The starting design was an antibody Fv set against a 4Fe-4S ferredoxin-type domain-containing protein.

Target sequence: MMTIPVVEQKLCTGCGECVEVCEANAIRIVGEKARIDYNRCYNSNGSNCRACVDVCPRGAIRLVD

Starting design: VH: EVQLVESGGALVQPGRSLRLSCAASGFTFSSYGMHWVRQAPGKGLEWVSGISGSGRRTGYADSVKGRFTISRDNAKNSLYLQVNSLRAEDTALYYCVKEGPGSGGGSGGFGTLYYWGQGTLVTVSS VL: DIVMTQFPLSLPVTPGEPASISCRSSQSVVFGGEDLLLDWYLQKPGQSPQLLIYLASKRASGVPDRFSGSGSGTDFTLKISRVEAEDVGVYYCMQHYDPATFGQGTRLEIK

Folding the sequences together gives this model.
Amino acid sequence: MMTIPVVEQKLCTGCGECVEVCEANAIRIVGEKARIDYNRCYNSNGSNCRACVDVCPRGAIRLVD
Amino acid sequence: EVQLVESGGALVQPGRSLRLSCAASGFTFSSYGMHWVRQAPGKGLEWVSGISGSGRRTGYADSVKGRFTISRDNAKNSLYLQVNSLRAEDTALYYCVKEGPGSGGGSGGFGTLYYWGQGTLVTVSS
Amino acid sequence: DIVMTQFPLSLPVTPGEPASISCRSSQSVVFGGEDLLLDWYLQKPGQSPQLLIYLASKRASGVPDRFSGSGSGTDFTLKISRVEAEDVGVYYCMQHYDPATFGQGTRLEIK
């Protein structure tokens, strides 16, 4: 069962902390909001990474099944 | 006004080392990823290395991995490139580059190369 | 590494005429299914490179509207609707989907 990170756009401020911690380079700031590329995200291949969820100061990123 | 001033380029023999520096001003330095891009005389552009705003993430072109080290001192608004084991093919003008305003902030090796310095020349010759 | 290939490598133009430069990537540079991570730079004679177009189609600050960019996935085009003398220089495309790589450059000259 894959659990992938999803950005709640209304909570995101575009601060870029999630970009800094993502070792897969799966996150960019576009239009002042975080955008995730699921082709790159480790969790799309069955990993259990939480780095972007844990770093977000607004709680804007959640893991969903 | 953004300013990026490179220094430390020199004429050196193969196998020697240099430390390139870039003094930054006119923006909040720690908020932006920074890069080194080089251009051999009469040739095109080659990305060399990048570093995130915090310094936690770095990236290198395959041609320089293991020989070059990028770093930054955010208290001094300065970017560095330690260039070791220099080869003739490292001869180039080395540009200091600031990321932004294009989308995609703060990643070593990823981002739009917005503001470029004037470069510092490294010549590697016997 | 993603290889960027530009055409043509040399582009003589008559002032006032349009110009078109193509760039092809060896792999898709689409991020998140939407964003084309392809930028264009101009290096005028004796100057540092300057950003011209980012995200395939967005003009950087201060860039005249005679410059436009377009593309999809792996194929990108920079167009100049009417070339002026100040447009002389070398144009580079660059992808940043992976660690950055540049095209070989297209030298635009007034004939």

All structures and binding outcomes here came from computation, and none was measured. Numbering runs sequentially along each chain. Binder residues are marked heavy or light, and unmarked residues are the target's.

CDR-H2 gathered around the target's helical E17 and E20, while heavy F110 rested on N25 and R28. Light F31 covered A26, I27, R28, R35 and D37. Light E34 and light D35 formed salt bridges with R35, and light D98 with R40. Each round mutated the incumbent, the best design so far.

The first round changed heavy R to T at position 57 and G to Y at 104, and the incumbent was predicted to remain the better binder. Heavy Y104 gained hydrogen bonds to E20 and the I29 backbone, but the short threonine lost the arginine's bonds to C22 and N25, which may have cost more.

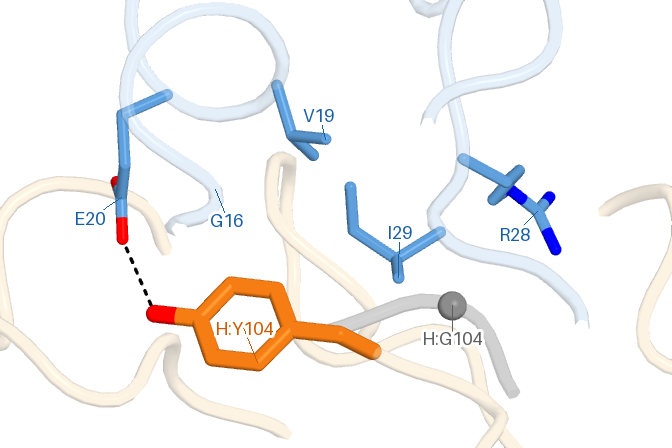
Heavy G to Y at 104 near E20 and I29, with old side chains gray, new ones orange and target residues blue in the close-ups. Throughout, dashed lines are the polar contacts of just the one model drawn; only those that persist from model to model count as bonds in the text.

The variant with heavy F to Q at 110 and light G to A at 32 was predicted to engage the target more strongly, and became the incumbent. Glutamine left N25 but stayed on R28, where a polar side chain plausibly suited the charged surroundings. Light A32 turned a glancing contact with D37 into packing and a backbone hydrogen bond.

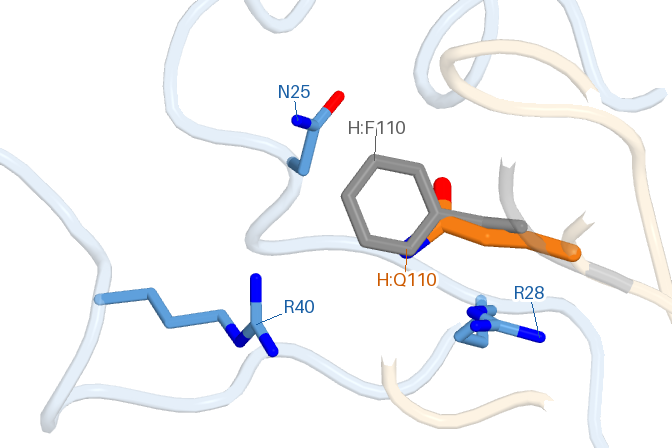
Heavy F to Q at 110, with N25, R28 and R40.

With heavy S to Y at 54, R to Y at 57 and G to L at 104, the binder was predicted to rank far below the incumbent. The tyrosines lay against E20 and the leucine against I29, but heavy position 54 lost its bonds to E20, heavy position 57 those to C22 and N25, and heavy R56 its salt bridges. Bulk seemed a poor substitute for polar pairing here.

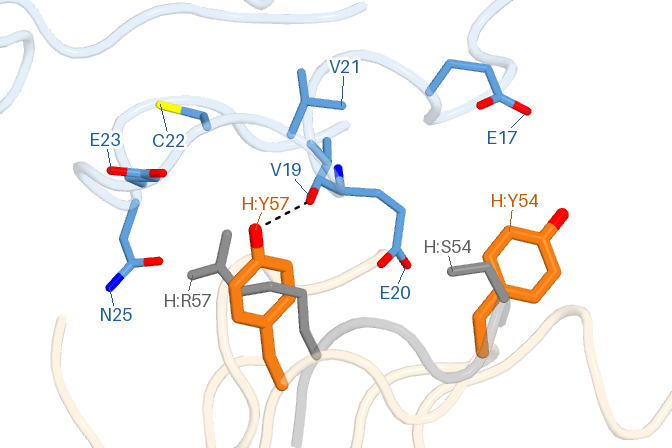
Heavy R to Y at 57 and S to Y at 54, with E20, C22 and N25.

For heavy G to Y at 102 with light D to E at 98, predicted binding was about unchanged, and the incumbent stayed. The tyrosine added packing on I29, G31 and E32, whereas the longer acid lost the R40 salt bridge. The effects may have cancelled.

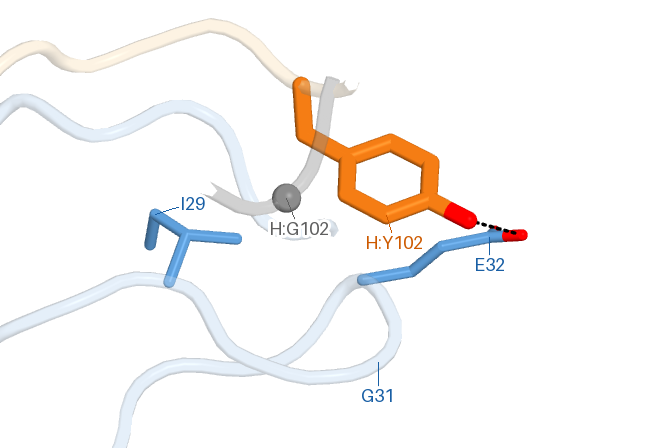
Heavy G to Y at 102, with I29, G31 and E32.

Mutating heavy G to H at 106 and light E to Y at 34 rendered the binder weaker in the prediction. Histidine reached V19 and E20, which glycine had largely missed. Light Y34 still hydrogen-bonded to R35, but without the charge pairing that probably mattered there.

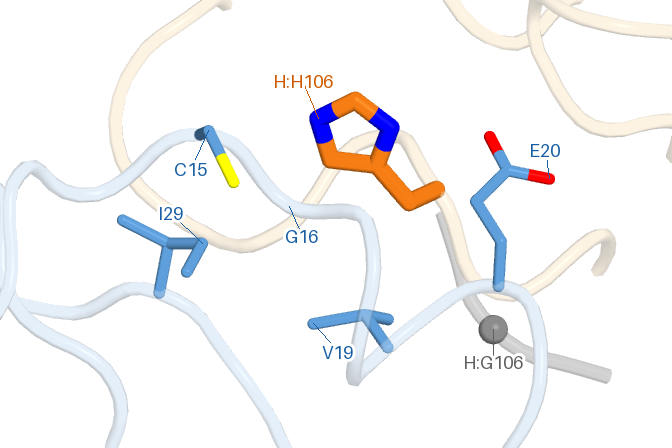
Heavy G to H at 106 near V19 and E20, with the old binder overlaid on the new pose.

For heavy Q to Y at 110, heavy G to A at 111 and light F to Y at 31, the computed verdict was strongly unfavorable. Heavy Y110 added N25 contact, and heavy A111, like glycine, only grazed R28. Light Y31 bonded to the backbone from A26 to R28 but stopped packing on A26, I27 and R35. Its hydroxyl may have displaced a well-seated ring, though the contacts did not clearly explain so large a drop.

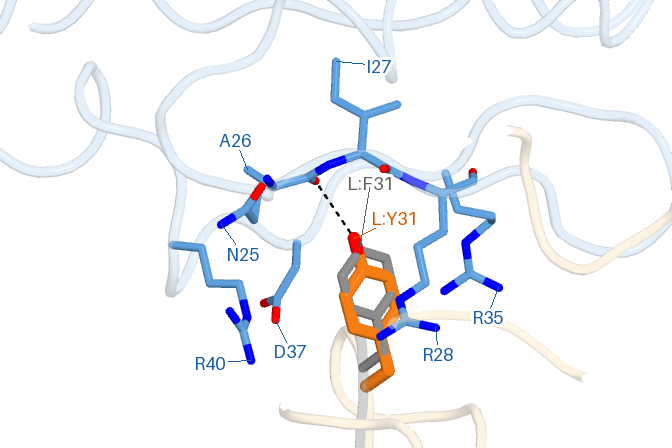
Light F to Y at 31, with A26, I27, R28 and R35.

Once heavy Y to H at 32, G to K at 53 and S to V at 103 went in, the incumbent was outperformed in predicted binding and replaced. Heavy K53 exchanged glycine's backbone bond to E20 for one to the C15 backbone, bringing positive charge to the acidic helix. Heavy V103 only brushed R28, I29 and V30, and heavy position 32 remained out of steady contact.

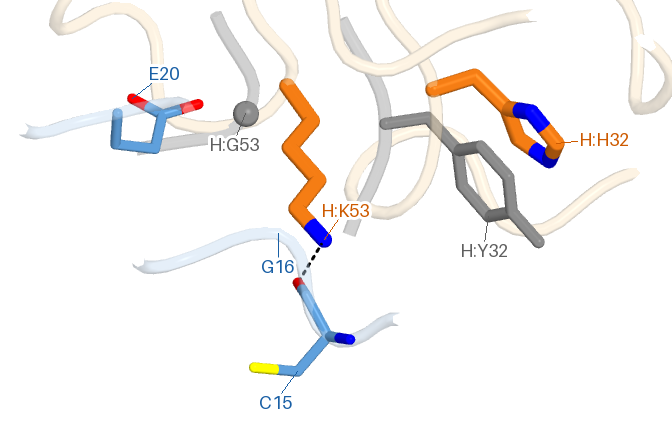
Heavy G to K at 53 and Y to H at 32, with C15, G16 and E20.

The variant with heavy G to A at 33 and G to R at 104 was modelled as binding more strongly, and took over as incumbent. Heavy R104 kept glycine's backbone bond to I29 while packing on that residue, bonding to the G14 backbone and forming a salt bridge with E32. Its length and charge apparently suited this pocket. Heavy A33 made no steady contact, although an indirect contribution was possible.

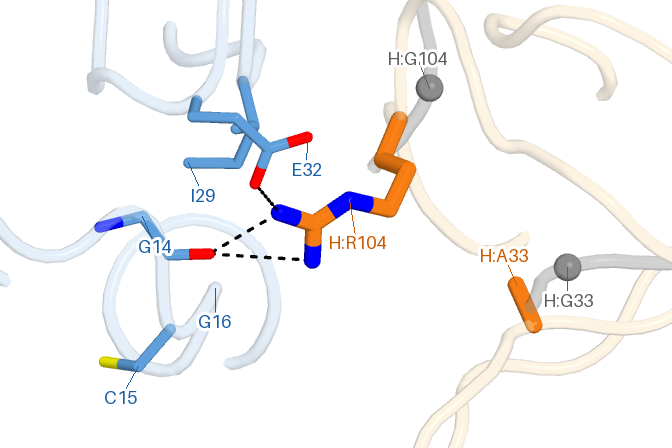
Heavy G to R at 104 and G to A at 33, with G14, I29 and E32.

With heavy V to S at 103 and light A to G at 32, both reversions, the binder ranked lower in predicted binding. In the incumbent, the valine had settled onto R28 and V30, and the alanine onto R35 and D37. The smaller replacements lost this packing, suggesting that at least one of these nonpolar groups was useful.

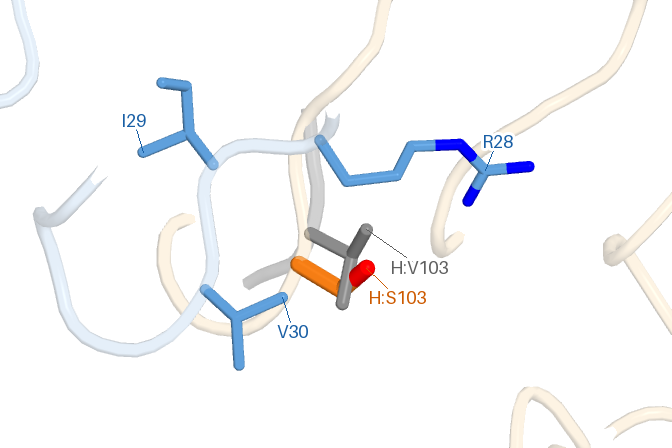
Heavy V to S at 103, with R28, I29 and V30.

After heavy G to P at 106 and S to G at 107, predicted binding was essentially level, and the incumbent was retained. Proline added packing on V19 and N25 without evident benefit, while heavy position 107 had no steady contact either way.

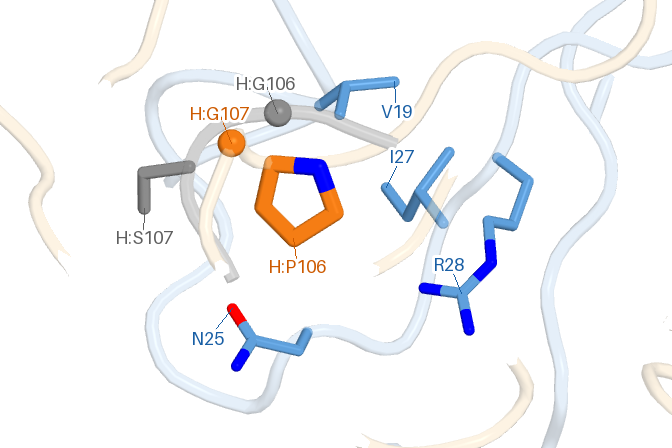
Heavy G to P at 106 and S to G at 107, with V19 and N25.

Heavy S to I at 52, heavy R to S at 104 and light L to F at 37 together lowered predicted affinity. Isoleucine replaced a hydrogen bond to E20 with packing, and heavy S104 retained only the I29 backbone bond. New packing of light F37 on R28 and V30 apparently could not compensate.

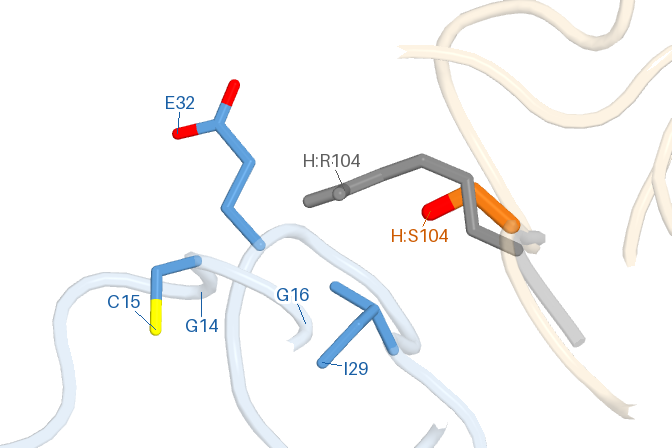
Heavy R to S at 104, with G14, I29 and E32.

For heavy K to G at 53, heavy R to P at 104 and light A to G at 32, the predicted effect was sharply unfavorable. The E17 and E32 salt bridges vanished, as did the hold of light A32 on R35 and D37. Proline lay against C15 and lost even the I29 backbone bond, perhaps because it has no amide hydrogen.

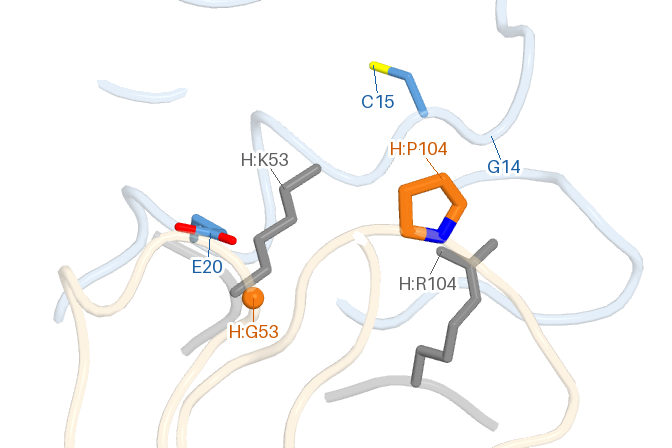
Heavy R to P at 104 and K to G at 53 near G14, C15 and E20, with the old binder overlaid on the new pose.

When light E to L at 34 and Y to W at 97 were introduced, the incumbent kept its predicted advantage. Leucine could not pair with R35. Tryptophan preserved the backbone bonds to R28 and R40 but, lacking the hydroxyl, lost the bond to D37.

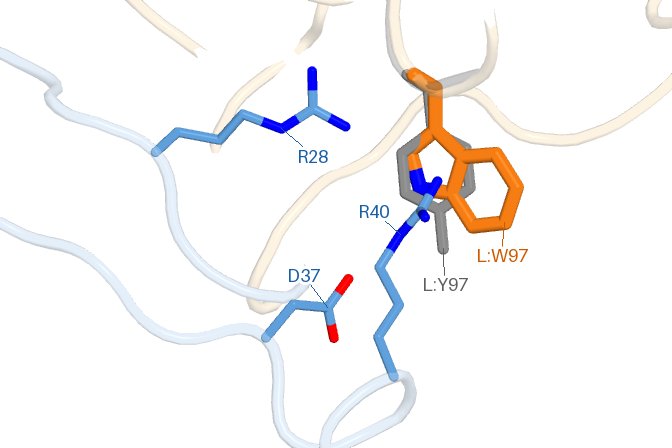
Light Y to W at 97, with R28, D37 and R40.

The variant with heavy S to I at 54 and light D to G at 35 was expected to engage the target less strongly. Isoleucine packed on E20 and bonded through its backbone in place of serine's hydroxyl. Glycine gave up both V30 packing and the R35 salt bridge, a plausible source of the decline.

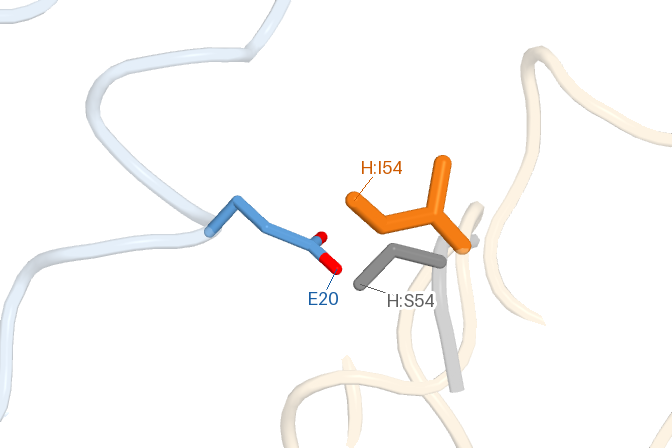
Heavy S to I at 54, with E20.

With light F to D at 31 and H to Y at 96, the binder fell below the incumbent in predicted binding. Light D31 formed a salt bridge with R28, but surrendered most of the ring's packing and sat near the like-charged D37. A new backbone bond from light Y96 to R28 seemed insufficient to offset this.

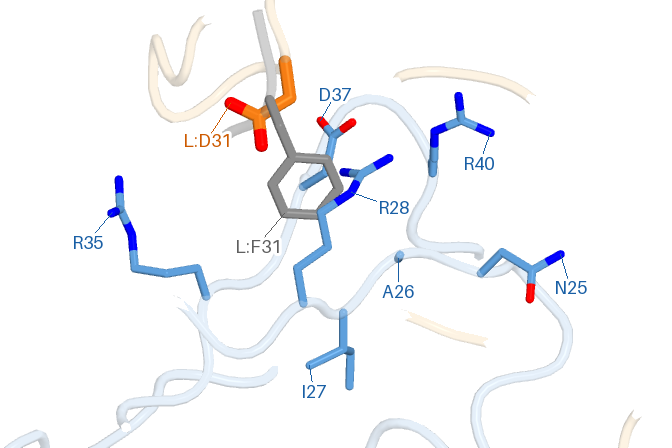
Light F to D at 31, with R28, R35 and D37.

For heavy R to Y at 104 with light D to A at 35, computed binding was weakened. Tyrosine packed on G16, V19 and I29 and bonded to E20, but abandoned G14 and E32. Alanine lost the R35 salt bridge. Broader packing again appeared not to replace charge pairing.

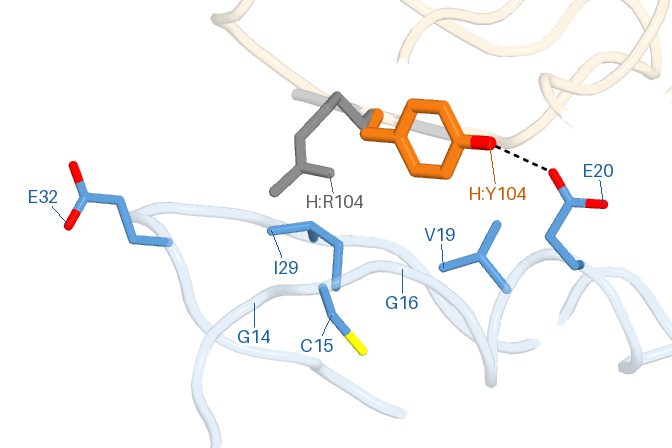
Heavy R to Y at 104, with G14, V19, E20 and E32.

Heavy K to G at 53, V to G at 103 and Q to Y at 110 made the binder less potent in the prediction. The glycines shed the lysine's contacts with C15 and E17 and the valine's with R28 and V30. Heavy Y110 reached N25 but lost glutamine's backbone bond to R28, and heavy R104 lost its own to I29.

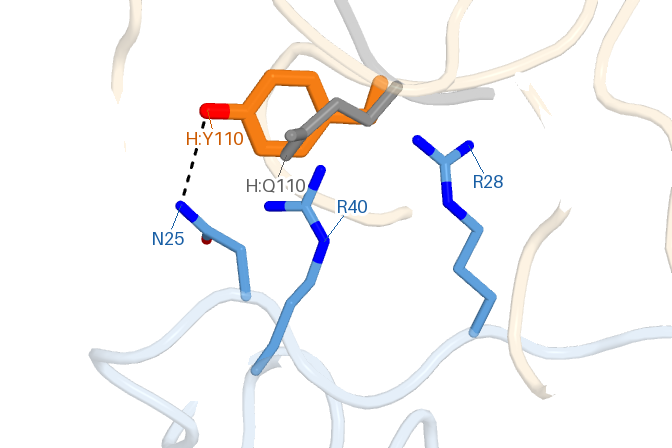
Heavy Q to Y at 110, with N25, R28 and R40.

The best design was therefore the incumbent from round eight, carrying heavy H32, A33, K53, V103, R104 and Q110, plus light A32. It was predicted to bind far better than the start, with a confidently modelled interface.

Final design: VH: EVQLVESGGALVQPGRSLRLSCAASGFTFSSHAMHWVRQAPGKGLEWVSGISKSGRRTGYADSVKGRFTISRDNAKNSLYLQVNSLRAEDTALYYCVKEGPGVRGGSGGQGTLYYWGQGTLVTVSS VL: DIVMTQFPLSLPVTPGEPASISCRSSQSVVFAGEDLLLDWYLQKPGQSPQLLIYLASKRASGVPDRFSGSGSGTDFTLKISRVEAEDVGVYYCMQHYDPATFGQGTRLEIK

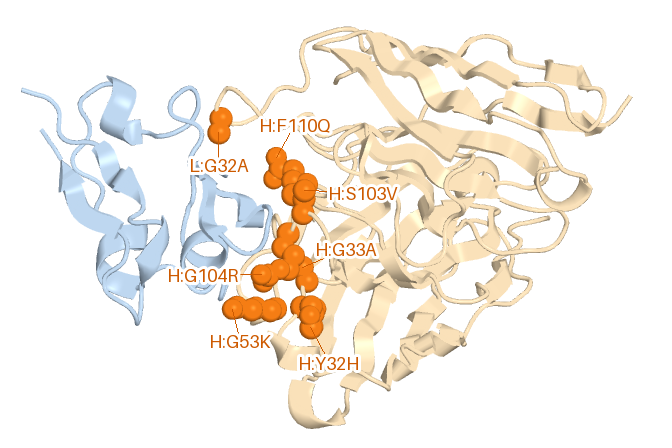
The final complex, with the target pale blue, the binder pale orange and side chains differing from the start as orange spheres.

Mutations were always combined, so individual preferences remained inferences. The predictions favored long basic side chains at heavy 53 and 104, facing E17 and E32, with serines at heavy 52 and 54 and arginines at heavy 56 and 57 around E20 and C22. Opposite R35 they favored acids at light 34 and 35, while light D98 paired with R40 and light Y97 bonded to D37. Along the target's strands, they favored phenylalanine at light 31, compact nonpolar residues at light 32 and heavy 103, and glutamine at heavy 110. They argued against trading salt bridges or hydrogen bonds for bulk, putting a polar group at light 31, or placing proline at heavy 104.